# Minibinder edits against the molybdopterin synthase sulfur carrier subunit

The target is the molybdopterin synthase sulfur carrier subunit from Microbotryomycetes.

Target sequence: MNVLQITLLFFASVRTSLPSEPYSTTVSLPSDPTPYPISLLRQHLIEQVYPGNQEFKQALLKSAWSVDEEMVDESDEQRVMLKGGEIVCPIPPVSGG

Starting binder: DSEEEKERELSLYKRFRDYFKQPEMKRKYTKEFGKGLSEEEKDEIVEEFIEQLEDEIEEVENQ

All structures and binding effects here are computed rather than measured, and may be mistaken.

## 1. What does phenylalanine in place of the binder's Tyr19 do?

Predicted affinity is about the same, so the starting design remains the current lead. This helix 1 ring still rests against target Glu69 and Glu70. Removing its hydroxyl costs a hydrogen bond to the target's Met71 backbone, which appears dispensable.

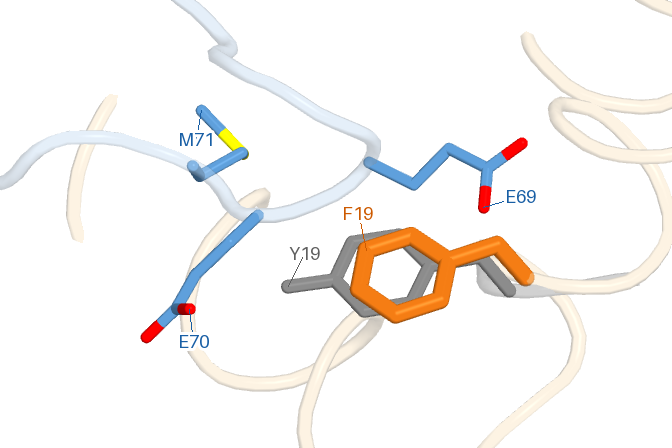
Phenylalanine (orange) in place of Tyr19 (gray), with target Glu69, Glu70 and Met71 (blue). Only one of the repeated predictions is pictured each time, with dashes for its possible hydrogen bonds; some don't hold up in repeat predictions, and the text doesn't count them.

## 2. How does phenylalanine in place of Tyr13 fare?

The edit is predicted to be harmless, but is not kept. Also on helix 1, this ring loses its hydrogen bond to the target's Phe10 backbone, keeps Leu9 and Tyr23, and reaches Phe11. The added packing may offset the lost bond.

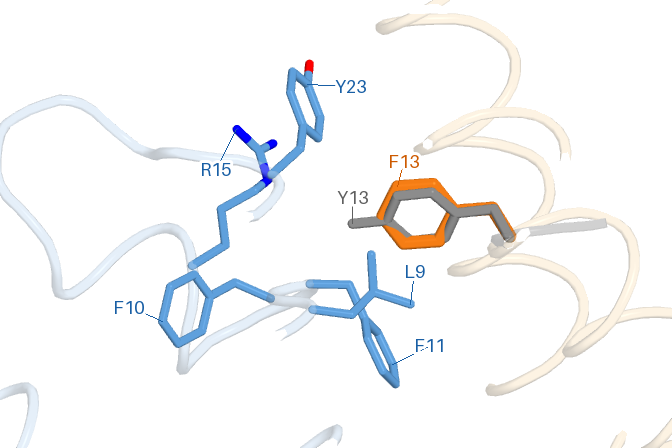
Phenylalanine in place of Tyr13, near target Leu9, Phe10, Phe11 and Tyr23.

## 3. What about alanine in place of Glu59 and arginine in place of Gln63?

Predicted binding holds steady, and the current lead stays. Position 59, on helix 3, gives up a salt bridge to target Arg15 and a hydrogen bond to target Tyr23. At the binder's tail, Arg63 lies against that tyrosine, possibly compensating.

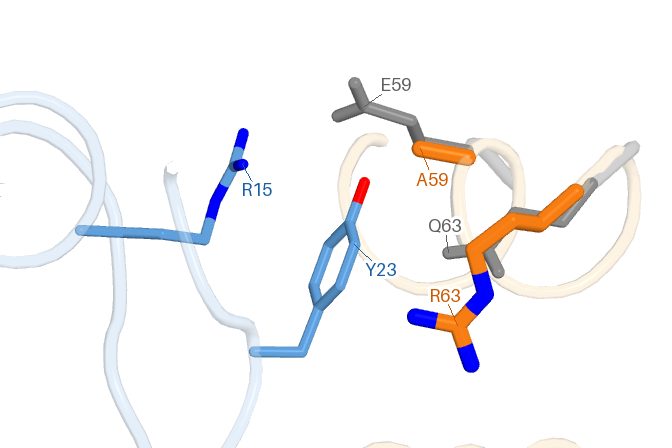
Alanine in place of Glu59 and arginine in place of Gln63, with target Arg15 and Tyr23.

## 4. What follows from isoleucine in place of Glu9 and leucine in place of Phe16?

This helix 1 pair is predicted to boost binding and is carried forward. Position 9 trades a hydrogen bond to target Ser24 for nonpolar contact with Tyr23, while binder Arg8 bonds to that serine instead. Leu16 keeps target Glu69 but loses Ser66, Cys89 and Ile91. Covering the tyrosine or easing crowding at position 16 could help, but neither edit is tested alone.

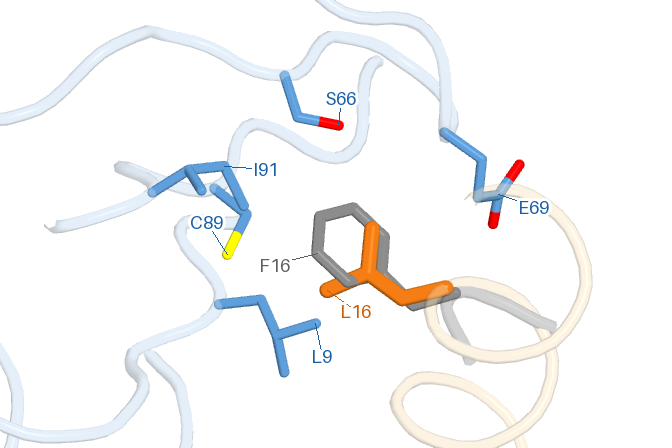
Leucine in place of Phe16, near target Ser66, Glu69, Cys89 and Ile91.

## 5. What does valine in place of Phe49 do?

It brings a predicted gain and joins the current lead. The smaller helix 3 side chain still meets target Phe11 and Val94, though no longer Ile91. Binder Tyr29 gains hydrogen bonds to the target backbone at Pro92 and Val94, suggesting that less bulk lets this loop settle against the binder.

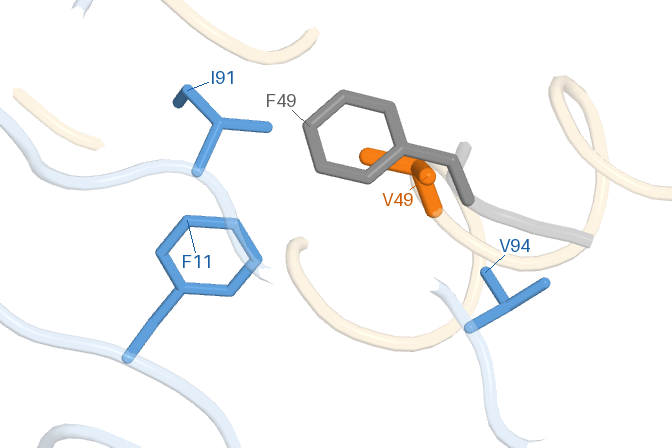
Valine in place of Phe49, with target Phe11, Ile91 and Val94.

## 6. How does arginine in place of Glu32 fare?

Predicted affinity is higher, and the edit is kept. On helix 2, glutamate sat near the target's likewise negative Glu74. Arginine forms a salt bridge with it, bonds to the target's Ser63 backbone and touches Ala64. Relief of repulsion plausibly outweighs approaching the positive target Arg42.

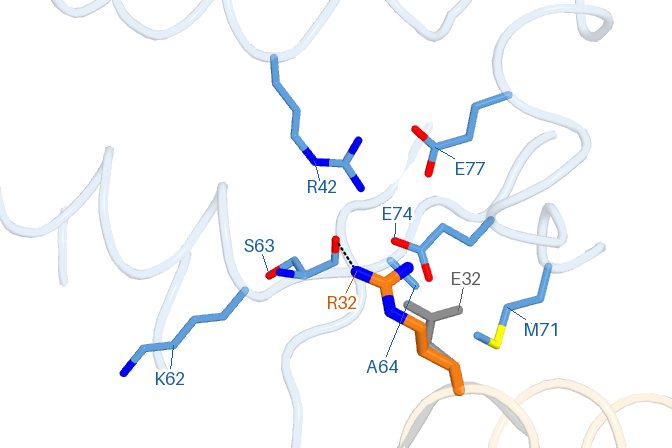
Arginine in place of Glu32, near target Arg42, Ser63, Ala64 and Glu74.

## 7. What happens with lysine in place of Phe33?

The predicted loss is large, so phenylalanine stays. Its ring, on helix 2, lies across target Ser63, Ala64, Pro92 and Pro93. Lysine offers only a hydrogen bond to the target's Lys62 backbone, probably a poor exchange for that broad packing.

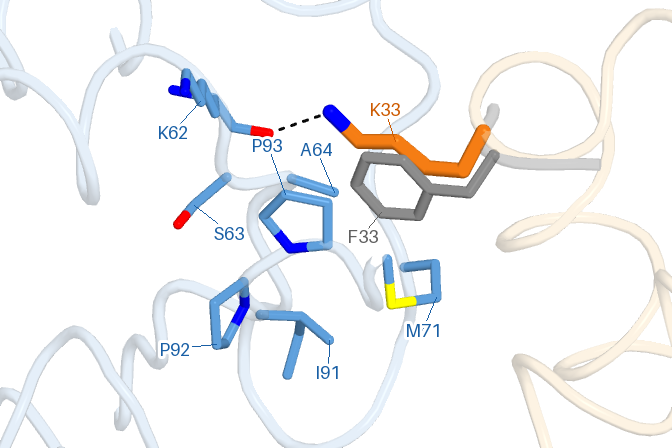
Lysine in place of Phe33, near target Lys62, Ala64, Pro92 and Pro93.

## 8. What about alanine in place of Lys31 and glutamate in place of Arg32?

The pair is predicted to diminish binding and is dropped. Helix 2 loses its salt bridges to target Asp73 and Glu74 and puts a negative charge near both. Together with round 6, this suggests that the acidic patch disfavors an acidic partner.

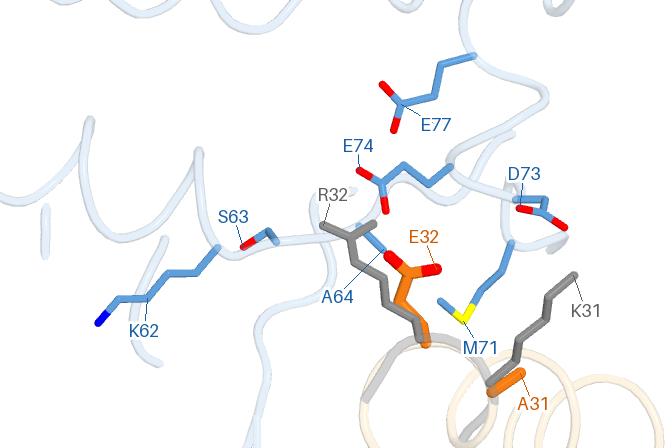
Alanine in place of Lys31 and glutamate in place of Arg32, with target Asp73 and Glu74.

## 9. What does valine in place of Tyr13 do?

Predicted affinity is lower, and tyrosine stays. Valine only grazes target Leu9, losing Phe11, Tyr23 and the backbone bond to Phe10. Since phenylalanine is tolerated here, the ring's reach seems more important than its hydroxyl.

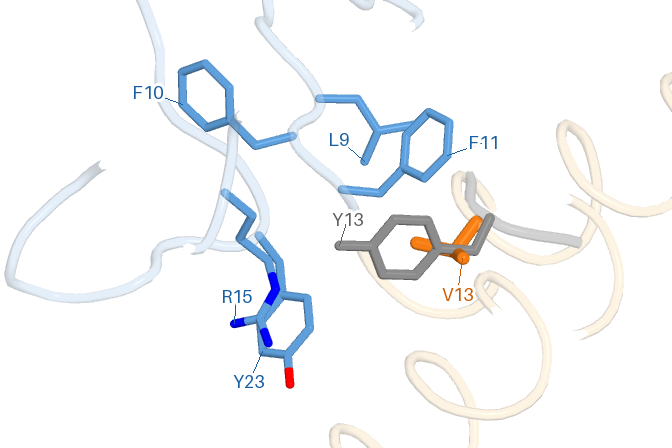
Valine in place of Tyr13, near target Leu9, Phe10, Phe11 and Tyr23.

## 10. How do leucine in place of Arg8 and methionine in place of Leu16 fare?

These helix 1 edits are predicted to be harmful together and are set aside. Position 8 loses its faint contact with target Thr7 and Ser24. Methionine adds target Ile91 to leucine's current partners, Glu69 and Cys89, but binder Ile45 and Glu48 leave target Val94. The longer side chain may disturb the fit, though either edit could be responsible.

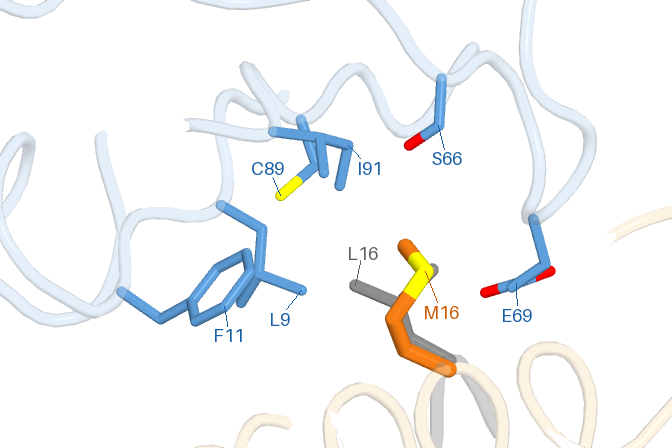
Methionine in place of Leu16, with target Glu69, Cys89 and Ile91.

## 11. What follows from phenylalanine in place of both Val49 and Glu59?

The result is a predicted loss, so neither is kept. Phe49 regains target Ile91, while binder Tyr29 loses its bond to target Val94. Phe59 cannot form the salt bridge to target Arg15. Round 5 points toward bulk at position 49, but both edits may contribute.

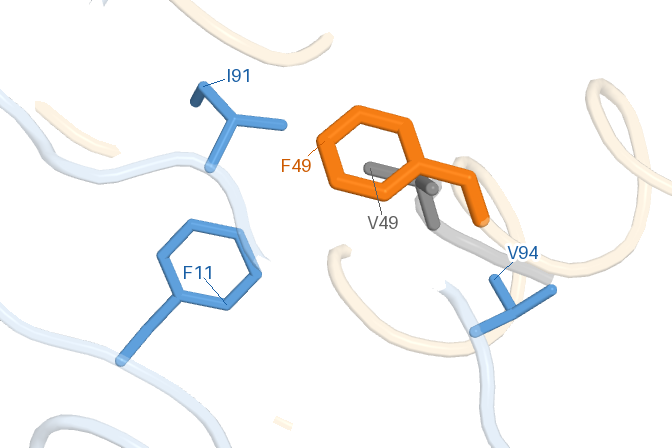
Phenylalanine in place of Val49, with target Phe11, Ile91 and Val94.

## 12. What happens with asparagine in place of Glu48?

Predicted affinity hardly moves, and the current lead stands. Either helix 3 side chain leans on target Val94, so the charge seems unnecessary. Binder Arg32 also loses its salt bridge to target Glu74 without evident cost.

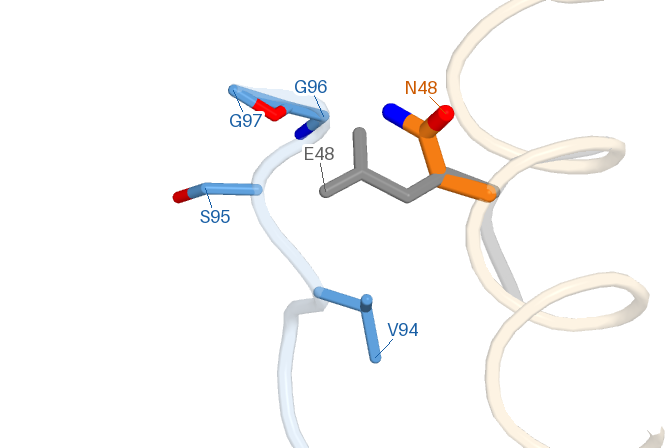
Asparagine in place of Glu48, near target Val94 and Ser95.

## 13. What about methionine in place of Leu12 and alanine in place of Tyr19?

The pair is predicted to be helpful and enters the current lead. On helix 1, flexible Met12 keeps target Leu9 and Ile87 and extends along the strand to Thr7. Ala19 still touches target Glu69, which binder Met25 now also reaches. Wider strand coverage or room freed by the ring may explain the result; the edits are not separated.

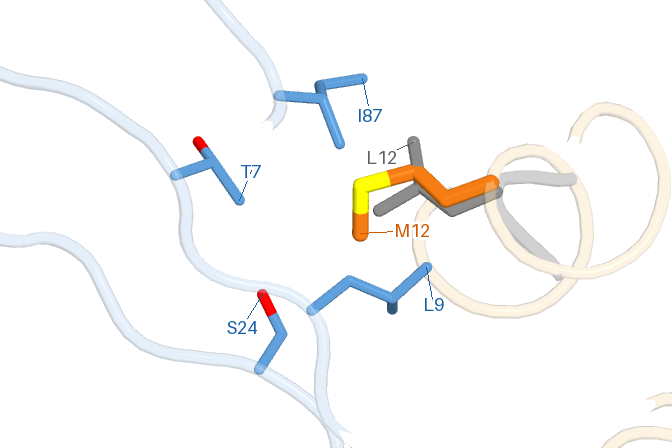
Methionine in place of Leu12, with target Thr7, Leu9 and Ile87.

## 14. How does arginine in place of Phe33 fare?

It is predicted to diminish binding and is discarded. Arginine retains target Pro93 and bonds to the Lys62 and Ile91 backbones, but gives up packing against Ser63 and Ala64. Polar bonds apparently do not make up for the ring.

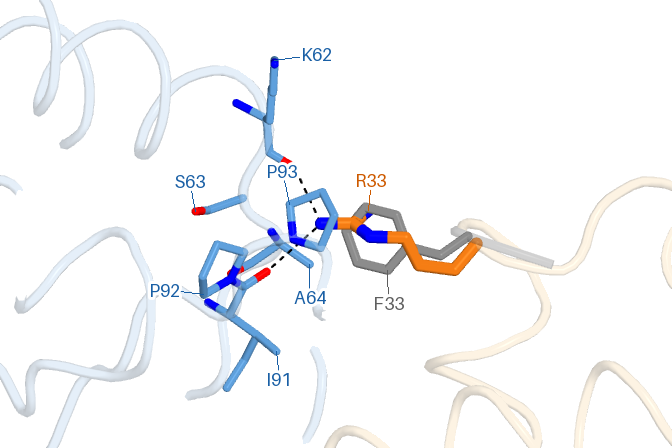
Arginine in place of Phe33, near target Lys62, Ile91 and Pro93.

## 15. What do serine in place of Glu44 and leucine in place of Glu48 do?

They are predicted to be harmless, and the current lead is unchanged. On helix 3, position 44 loses only a glancing contact with target Gly97, while Leu48 maintains contact with target Val94. Neither acid seems essential.

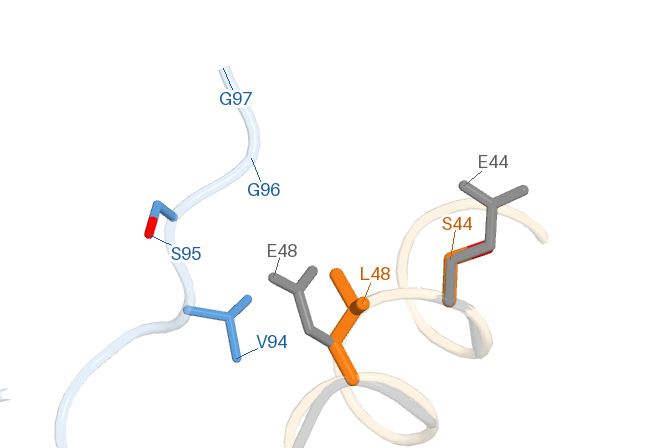
Serine in place of Glu44 and leucine in place of Glu48, with target Val94 and Gly97.

## 16. What happens with tyrosine in place of Val49?

Predicted affinity is far lower, so valine stays. Valine now touches only target Phe11, whereas tyrosine also reaches Ile91, Pro92 and Val94. However, binder Glu56 and Glu59 lose hydrogen bonds to target Ala12 and Tyr23. The ring may wedge helix 3 out of position despite its extra contacts.

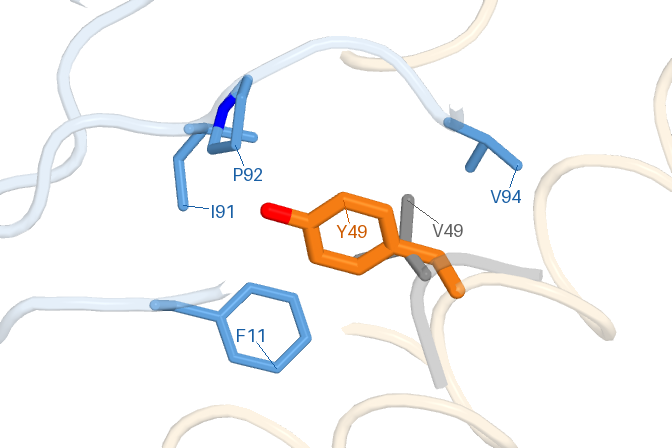
Tyrosine in place of Val49, near target Phe11, Ile91, Pro92 and Val94.

## 17. What about leucine in place of Arg8 and aspartate in place of Glu59?

Predicted binding is similar, and neither is adopted. Position 8 loses a hydrogen bond to target Thr7, while the shorter acid preserves the links to target Arg15 and Tyr23. Tolerance of Leu8 here hints that Met16 is the costlier edit in round 10.

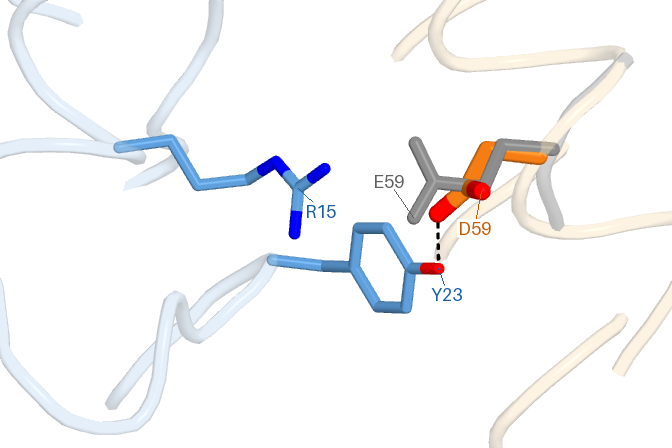
Aspartate in place of Glu59, with target Arg15 and Tyr23.

## 18. What does glycine in place of Ala19 do?

The edit is predicted to be harmless, though alanine stays. Contact with target Glu69 disappears, suggesting that this helix 1 side chain contributes little directly.

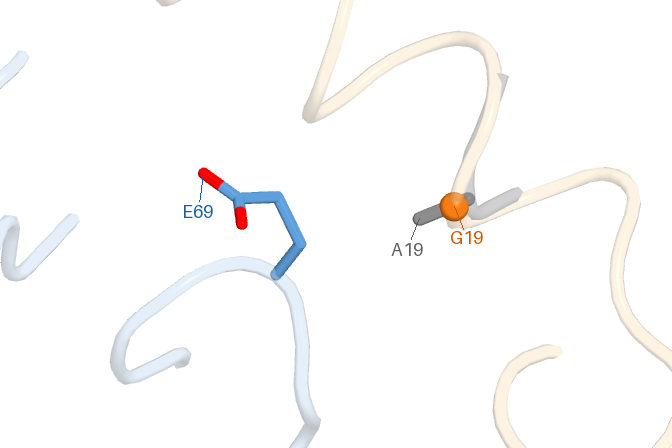
Glycine in place of Ala19, beside target Glu69.

## 19. How do leucine in place of Phe33 and tyrosine in place of Glu48 fare?

Together they give a predicted loss and are not kept. Leu33 loses the ring's hold on target Ser63, Ala64 and Pro93, while Tyr48 still meets target Val94. Position 48 tolerates other edits, making the missing Phe33 ring the likelier cause.

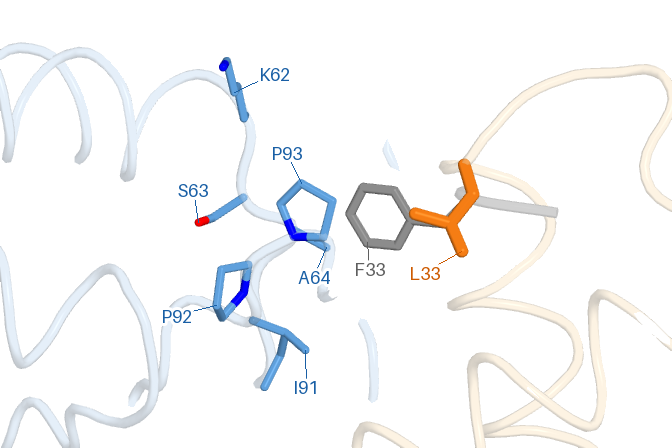
Leucine in place of Phe33, near target Ser63, Ala64 and Pro93.

## The final design and what the predictions favor

The best design comes from round 13, with predicted binding far above the start. It carries Ile9, Met12, Leu16, Ala19, Arg32 and Val49.

Final binder: DSEEEKERILSMYKRLRDAFKQPEMKRKYTKRFGKGLSEEEKDEIVEEVIEQLEDEIEEVENQ

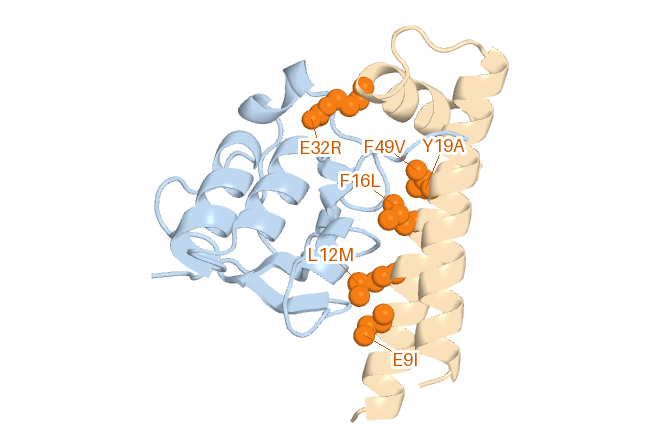
The final complex, with the target pale blue, the binder pale orange and side chains that differ from the start as orange spheres.

The predictions favor aromatic rings at binder position 13, against target Leu9 and Tyr23, and position 33, against target Ala64 and Pro93. They also favor nonpolar Ile9, Met12 and Leu16 with a small residue at 19 along helix 1, although that evidence comes from paired edits. Binder position 49 does best with compact valine against target Phe11.

Positive residues at binder positions 31 and 32 suit the region around target Asp73 and Glu74. Binder acids at 56 and 59 pair with target Arg15, though 56 is untested and 59 appears replaceable. Binder positions 44 and 48 allow variety.

The predictions argue against aromatic bulk at 49, an acid at 32, and removing the ring at 13 or 33.